# Reading a two-helix binder on an ArsR-family regulator

## The target and its site

The target was an ArsR family transcriptional regulator from Pseudomonas, possibly a single domain of the full protein. Proteins of this family typically bind DNA and repress genes, many of them in response to metal ions.

Target sequence: MPLDLDEIIKALSHPVRRDILHWLKDPAVEFPDQYHSTEHGVCAGQIDQRCGLSQSTVSAHLATLQRAGLVSSQKIGQWHFFQRNEATIQAFLTQMSEEL

The site joined two parts of the chain. One was helical and ran from L5 to K25, offering the nonpolar side chains of L5, I9 and L12 beside the charged D6, K10, R18, D19 and K25. The other, F92 to L100, lay near the end of the chain and added L93, M96 and L100.

The binder was an 80-residue minibinder.

Starting design: HLSPEERARFRERARILLEFARDSAERSDELEDLEFLFLPLRYVKKLLAKLPPEEAAELRAERERVRAAVEAKIARVRAQ

Computed backbone of the complex, before any changes:
Amino acid sequence: MPLDLDEIIKALSHPVRRDILHWLKDPAVEFPDQYHSTEHGVCAGQIDQRCGLSQSTVSAHLATLQRAGLVSSQKIGQWHFFQRNEATIQAFLTQMSEEL
Amino acid sequence: HLSPEERARFRERARILLEFARDSAERSDELEDLEFLFLPLRYVKKLLAKLPPEEAAELRAERERVRAAVEAKIARVRAQ
């Protein structure tokens, strides 16, 4: 699937979104208080708590990251878990090395 | 030849990627992560090469500062 470089770069423009991506690299380390296993990612509530921002603000940031393809989510039971989309990140880096 | 709008878009891309690289270098102690930052730095170099020199000058200087910061961080991590 072709990447939208402008969407990805725009998603990286906000420091909170960069924080979220960084934290999702090692969720077991960055979210040690999460009750559920971090194998499938991090619950939005844990991200809210770490950011110190409202649920609606963090939800908007996560939606922006998800639209860019930088994170994915899955529903397990009643919970939504977010994780880095490493395939998209690698494709982005590859496309950057090949463009221009 | 790039339009003024295309040149502005290239400068904004460069600015965002340099902020990303600087933040990433400050936050990570993982050599693999730090070494990956040379990809966006290389892309920014190519992007700025498409711009008139006067429009790229500030961003070219910032790119060099960020590259130096990444290299310094790598050296510090390796010394640990």

Its helix 1 did most of the work. I16, L17 and F20 packed against the target's I9, L12, S13, M96 and R18, while R13, E19, D23 and R27 formed salt bridges with the target's D6, R18 and D19. Helix 2 added Y43 and K46 near the target's L100, and a salt bridge from D33 to the target's K25.

Binding effects were predicted by scoring interfaces that a model had built, so structures and outcomes alike were computed, not measured. Below, "the incumbent" is the best design so far, and each variant was one replacement made in it.

## Helix 2 and the end of the target chain

The first variant was R42Q, on helix 2. Relative to the incumbent, R42Q was predicted to make the interaction with the target neither stronger nor weaker, and the incumbent stayed. R42 had no steady contact with the target, and neither did Q42. Exchanging a charged side chain for a neutral polar one probably mattered little because nothing on the target was there to notice.

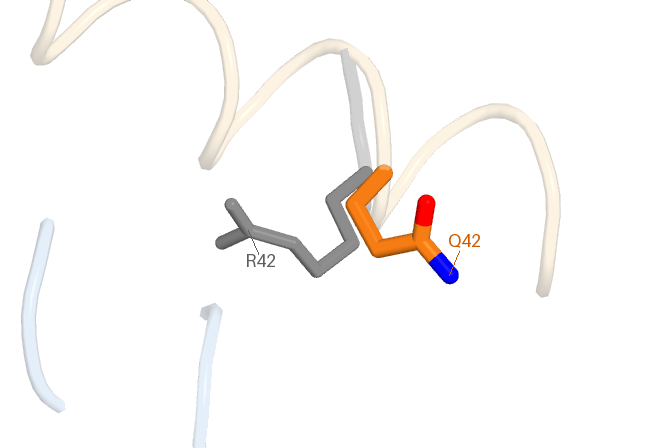
R42Q, with the old side chain in gray and the new one in orange; no target residue is close enough to be drawn. Only one of the repeated predictions is pictured each time, with dashes for its possible hydrogen bonds; the text goes by what most predictions agree on, which may be fewer bonds.

Next came Y43F, one helical turn from K46. Relative to the incumbent, Y43F was predicted to weaken the association with the target, and it was not kept. Y43 had packed on the target's M96 and L100; with F43 the model settled on no reliable placement. The two side chains differ only by a hydroxyl, so that polar group may have mattered, although no hydrogen bond from it had been seen.

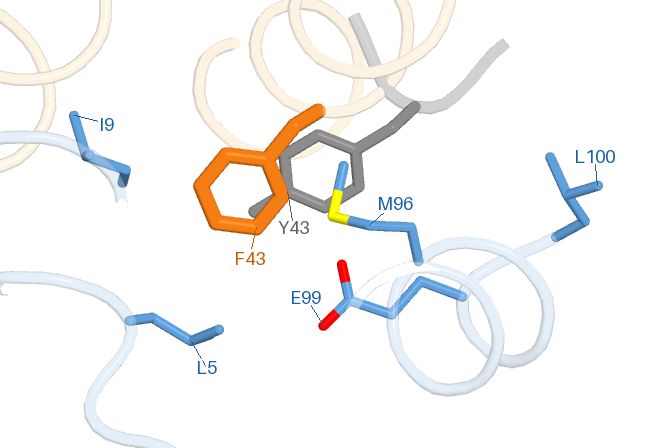
Y43F, drawn with the target's L5, I9, M96, E99 and L100 in blue.

The third variant was L39G. This replacement was predicted to strengthen binding to the target, and the design carrying G39 became the incumbent. L39 had only brushed the target's L93 and S97, and G39 sat just as lightly near L93, M96 and S97. Around it, the binder's F36 now packed on the target's Q90 and L93, and P40 on L93. Removing a bulky side chain may have let these neighbors settle closer.

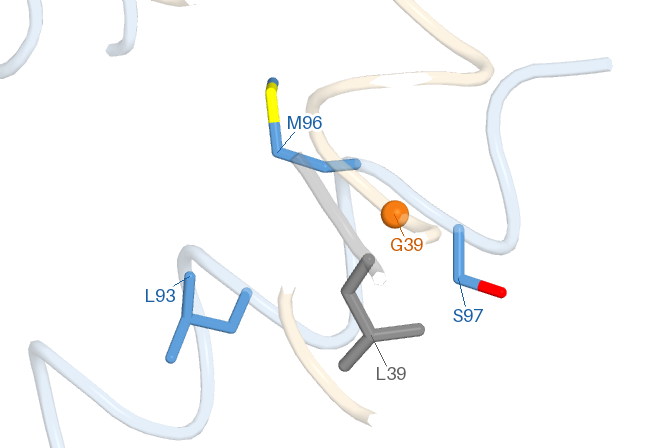
L39G, drawn with the target's L93, M96 and S97 in blue.

## Helix 1 and the charged and nonpolar face

D23Y moved attention to helix 1. Once D23Y was made, the binder was predicted to grip the target more loosely than the incumbent did, so D23 stayed. D23 had formed a salt bridge with the target's R18. Y23 packed on R18 and D19 and hydrogen-bonded to D19's side chain and backbone, but F20 lost its packing on R18, and R27 its salt bridge with D19. The new contacts probably did not repay the lost charge pairing.

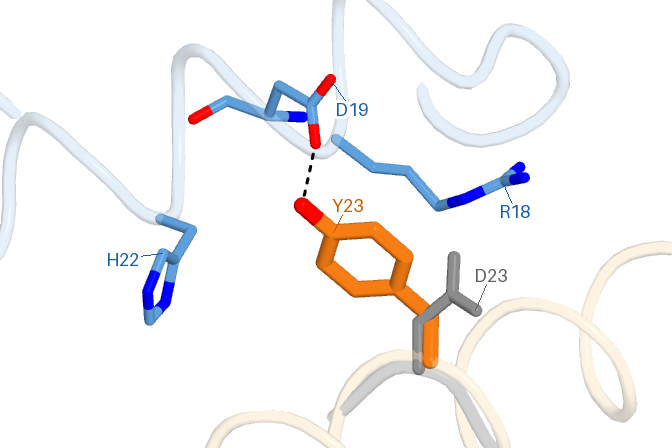
D23Y, drawn with the target's R18, D19 and H22 in blue.

In I16R, a nonpolar side chain in the middle of the helix gave way to a long, charged one. Relative to the incumbent, I16R was predicted to make the interaction with the target much weaker, and it was dropped. I16 had packed on the target's I9, L12 and S13, whereas R16 left the model without a dependable pose. A positive charge was likely a poor match for the nonpolar surface of I9 and L12.

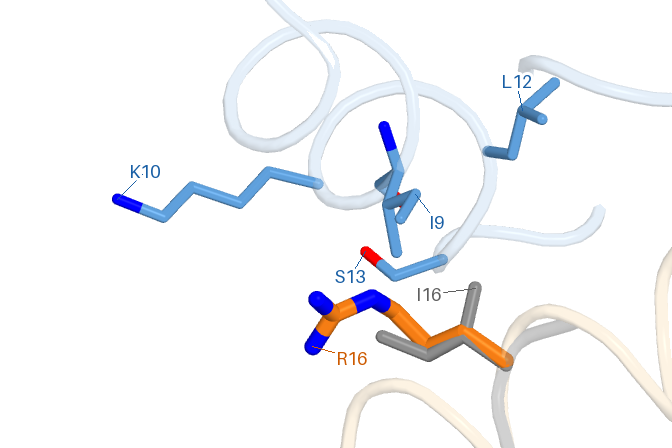
I16R, laid onto the earlier design's pose, with the target's I9, K10, L12 and S13 in blue.

F20H came one turn further along. Relative to the incumbent, F20H was predicted to weaken the association with the target by a large margin, and F20 was retained. In the incumbent F20 packed on the target's L12, R18 and L93; for H20 no trustworthy arrangement emerged. Histidine is also aromatic, but it is smaller and more polar, which probably suited L12 and L93 less well.

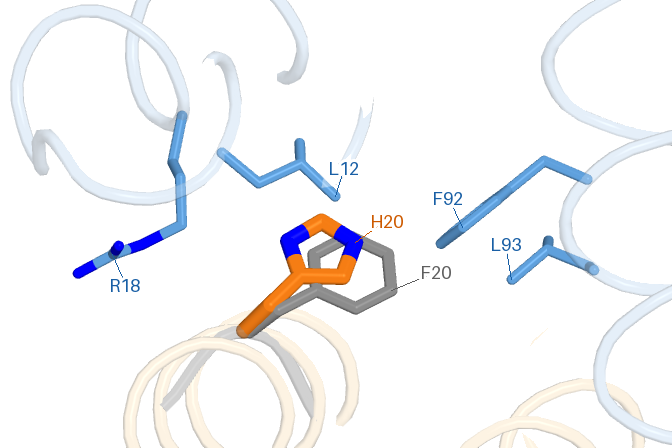
F20H, laid onto the earlier design's pose, with the target's L12, R18, F92 and L93 in blue.

I16Y returned to position 16 with an aromatic ring. This replacement was predicted to weaken binding to the target severely, so I16 remained. The isoleucine's packing on the target's I9, L12 and S13 was not replaced by any pose the model could support. Tyrosine is considerably larger than isoleucine, and the space here was probably too small for it.

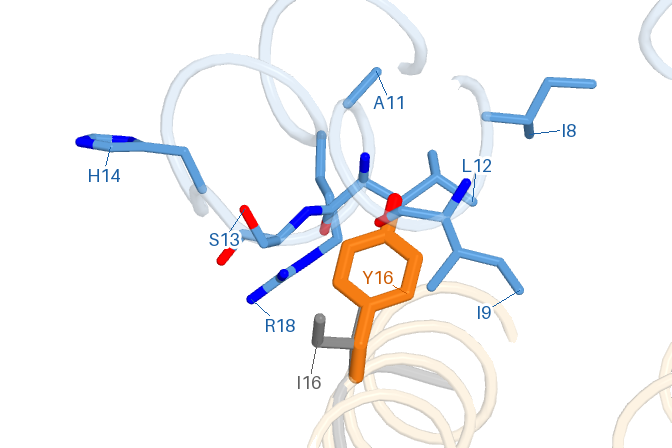
I16Y, laid onto the earlier design's pose, with the target's I8, I9, A11, L12, S13, H14 and R18 in blue.

R13Y changed the first contact residue of helix 1. Once R13Y was made, the binder was predicted to grip the target more tightly than the incumbent did, and Y13 was carried forward. R13 had formed a salt bridge with the target's D6 and packed on I9. Y13 exchanged the salt bridge for a hydrogen bond to D6 and packed on D6, I9 and K10. A side chain both aromatic and polar probably suited this mixed patch, where a nonpolar residue sits among charged ones.

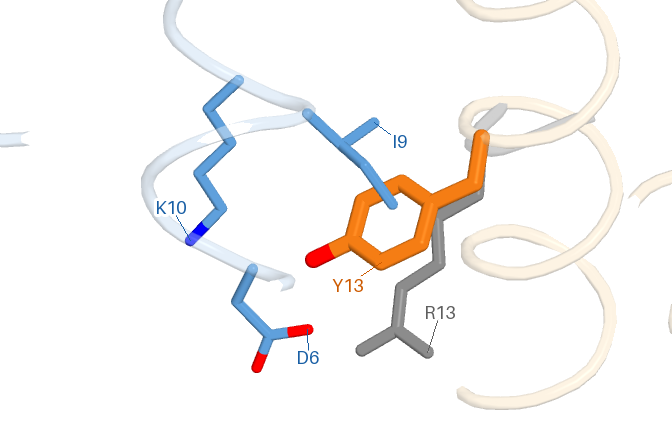
R13Y, drawn with the target's D6, I9 and K10 in blue.

F20L kept position 20 nonpolar but removed the ring. Relative to the incumbent, F20L was predicted to make the interaction with the target far weaker, and it was not adopted. F20 had packed on the target's L12, R18 and L93, while L20 packed only on R18. The smaller side chain probably could not cover the same surface.

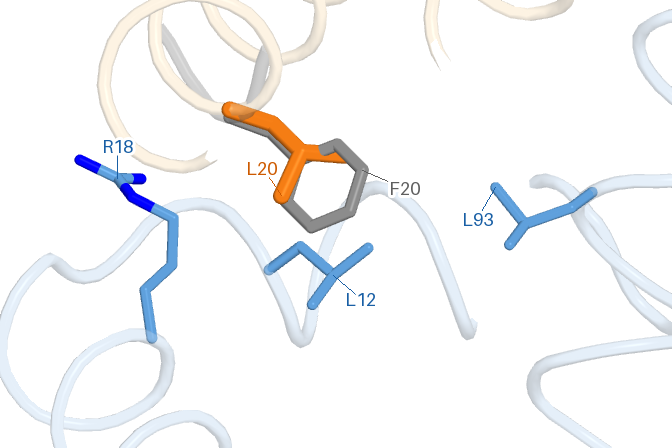
F20L, drawn with the target's L12, R18 and L93 in blue.

E19D shortened an acidic side chain while keeping its charge. Relative to the incumbent, E19D was predicted not to alter the association with the target, and the incumbent was unchanged. E19 had formed a salt bridge with the target's R18, but D19 of the binder only came loosely near it. That contact therefore seems to have carried little weight, perhaps because the binder's D23 also paired with R18.

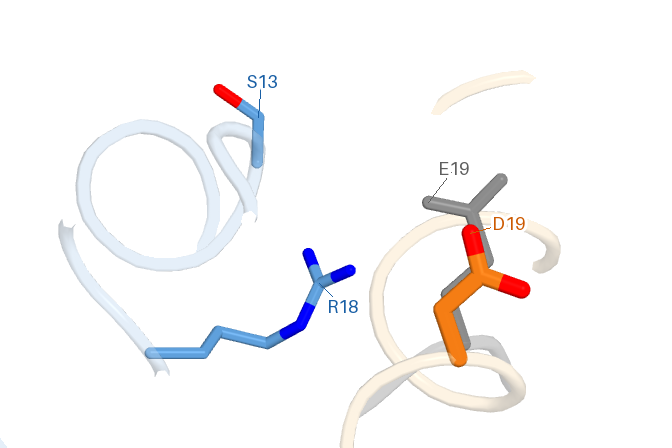
E19D, drawn with the target's S13 and R18 in blue.

F20D put a negative charge where the phenylalanine had been. This replacement was predicted to weaken binding to the target drastically, and F20 stayed in place. The packing on the target's L12, R18 and L93 gave way to no pose worth trusting. Although R18 is positively charged, a small acidic side chain could not be expected to pack on L12 and L93 as a phenylalanine does.

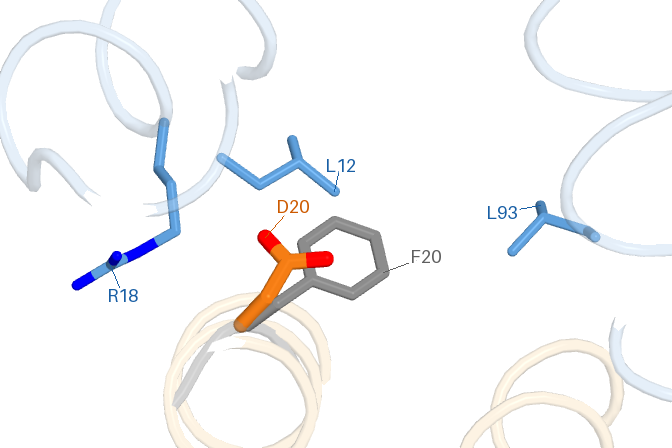
F20D, laid onto the earlier design's pose, with the target's L12, R18 and L93 in blue.

L17K tested the neighbor of I16. Once L17K was made, the binder was predicted to grip the target far more loosely than the incumbent did, and L17 was kept. L17 had packed on the target's I9 and M96, linking the two parts of the site; K17 yielded no reliable pose. A charged side chain was probably unwelcome between two nonpolar ones.

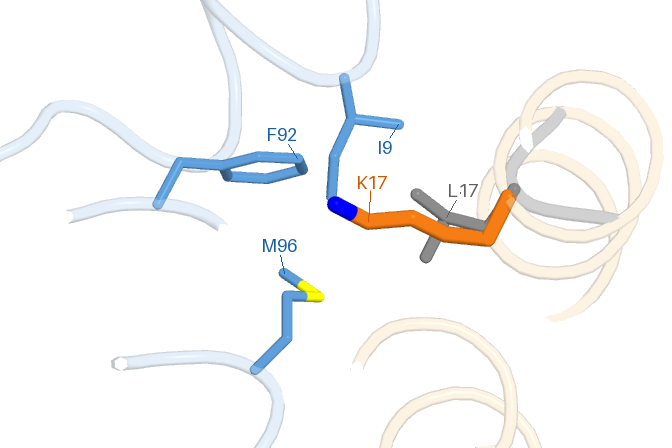
L17K, laid onto the earlier design's pose, with the target's I9, F92 and M96 in blue.

## Both helices around the nonpolar center

F36A trimmed a large aromatic side chain on helix 2. Relative to the incumbent, F36A was predicted to make the interaction with the target stronger, and A36 joined G39 and Y13 in the new incumbent. F36 had packed on the target's Q90 and L93, whereas A36 only grazed L93. The contacts do not explain a gain that came with less packing; they suggest only that F36's own contacts were dispensable.

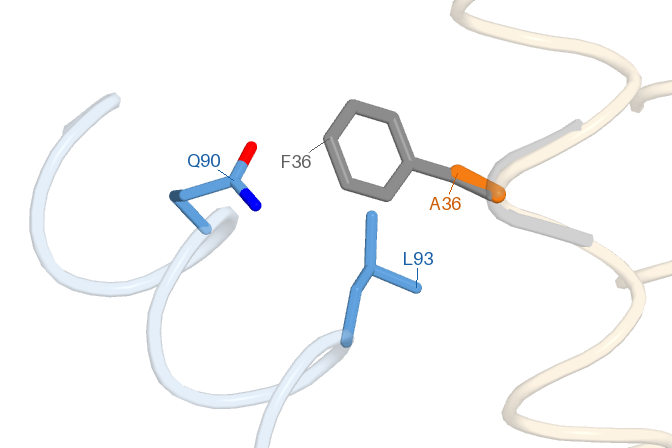
F36A, drawn with the target's Q90 and L93 in blue.

I16M offered position 16 another nonpolar side chain. Relative to the incumbent, I16M was predicted to weaken the association with the target greatly, and I16 held its place. M16 still packed on the target's I9 and S13 but lost L12, while the binder's E19 gained packing on R18. Being nonpolar was evidently not enough; the longer, more flexible methionine probably fitted less well than the compact isoleucine.

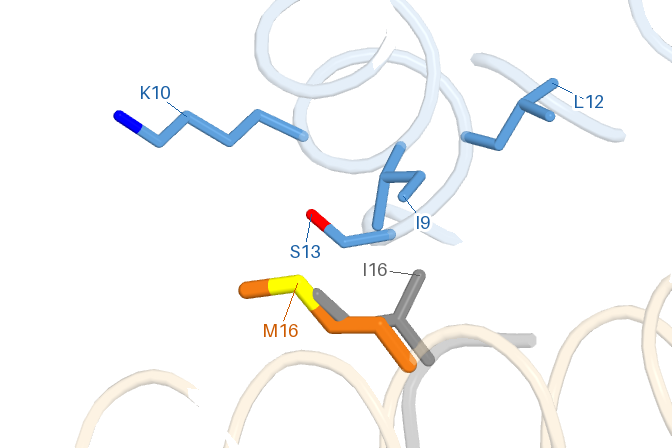
I16M, drawn with the target's I9, K10, L12 and S13 in blue.

R42Q was then made again, now in a design with Y13, A36 and G39. It was predicted to leave binding to the target unchanged, and R42 stayed. R42 had sat loosely near the target's S97, and Q42 was no closer to M96 and S97. F20 also picked up packing on L93, with no predicted benefit. The position still appeared to lie at the margin of the interface.

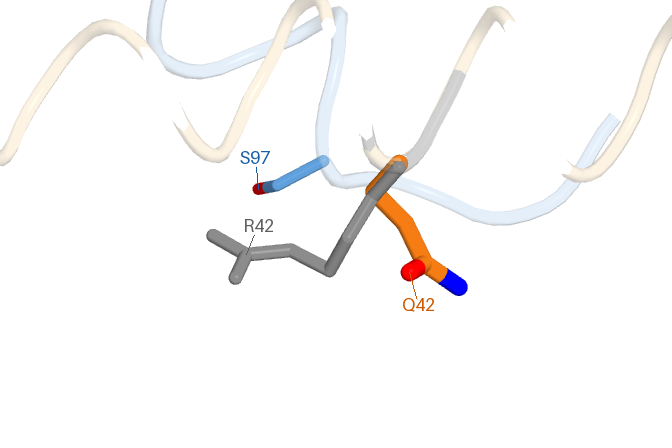
R42Q in the later design, drawn with the target's S97 in blue.

Y43W enlarged the aromatic side chain near the target's L100. Once Y43W was made, the binder was predicted to grip the target more loosely than the incumbent did, so Y43 was retained. W43 kept the packing on M96 and L100 and added I9, and F20 gained L93, but Y13 lost its packing on K10. More contacts did not mean a better prediction. Like F43, W43 lacks tyrosine's hydroxyl, which may be the common thread.

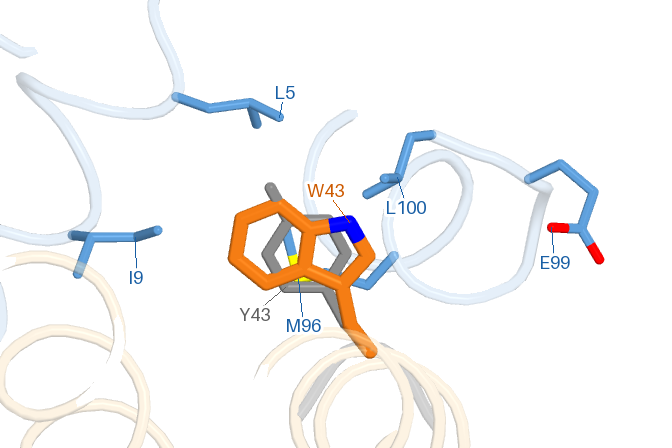
Y43W, drawn with the target's L5, I9, M96, E99 and L100 in blue.

I16H placed a polar ring at position 16. Relative to the incumbent, I16H was predicted to make the interaction with the target very much weaker, and it was rejected. The packing of I16 on the target's I9, L12 and S13 was lost to a model with no dependable pose. Histidine's polarity probably suited I9 and L12 poorly.

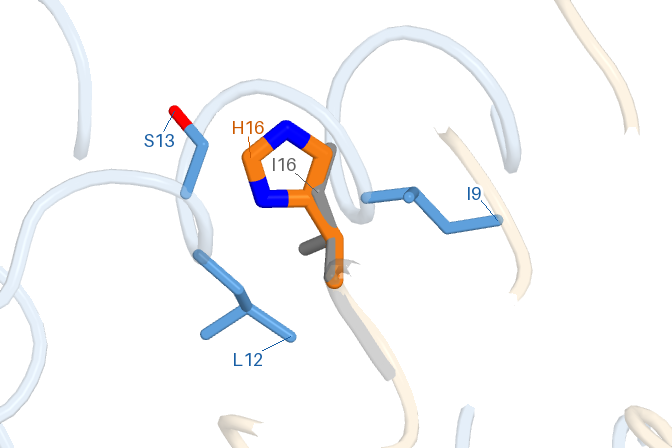
I16H, laid onto the earlier design's pose, with the target's I9, L12 and S13 in blue.

## The best design and its interface

The best design carried R13Y, F36A and L39G, and was predicted to bind far more strongly than the start. Its modelled interface was a confident one. Besides the contacts already described, P40 packed on the target's L93 and M96, and K46 packed on L100 and hydrogen-bonded to the backbone of E99.

Final design: HLSPEERARFREYARILLEFARDSAERSDELEDLEALFGPLRYVKKLLAKLPPEEAAELRAERERVRAAVEAKIARVRAQ

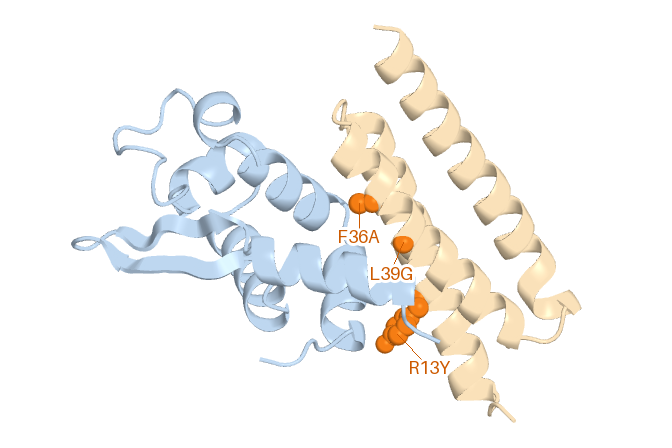
The whole final complex, with the target in pale blue, the binder in pale orange, and the side chains that differ from the start as orange spheres.

## What this target wants from a binder

The predictions favored a nonpolar core on helix 1, set against the target's I9, L12 and M96. Position 16 wanted isoleucine itself: arginine, tyrosine, methionine and histidine all fared far worse. Position 20 wanted phenylalanine, since neither a smaller nonpolar side chain, a polar ring nor an acid replaced it. Position 17 favored leucine over lysine, the only alternative tried.

Around that core, the predictions favored side chains that combine an aromatic ring with a polar group. Tyrosine did better than arginine at position 13, beside the target's D6, I9 and K10, and better than phenylalanine or tryptophan at position 43, beside M96 and L100.

Charge helped when it was matched. An acid at position 23 facing the target's R18 was worth keeping over tyrosine, while position 19 tolerated a shorter acid. R27, D33 and K46 also made polar contacts, but their value was never tested.

At the margin of helix 2, less was sometimes more: glycine at 39 and alanine at 36 were favored over larger nonpolar residues, and position 42 was indifferent to arginine or glutamine. The things to avoid, on these predictions, are charged or polar side chains in the core, a poorly shaped nonpolar substitute at position 16, and the assumption that every added contact improves binding.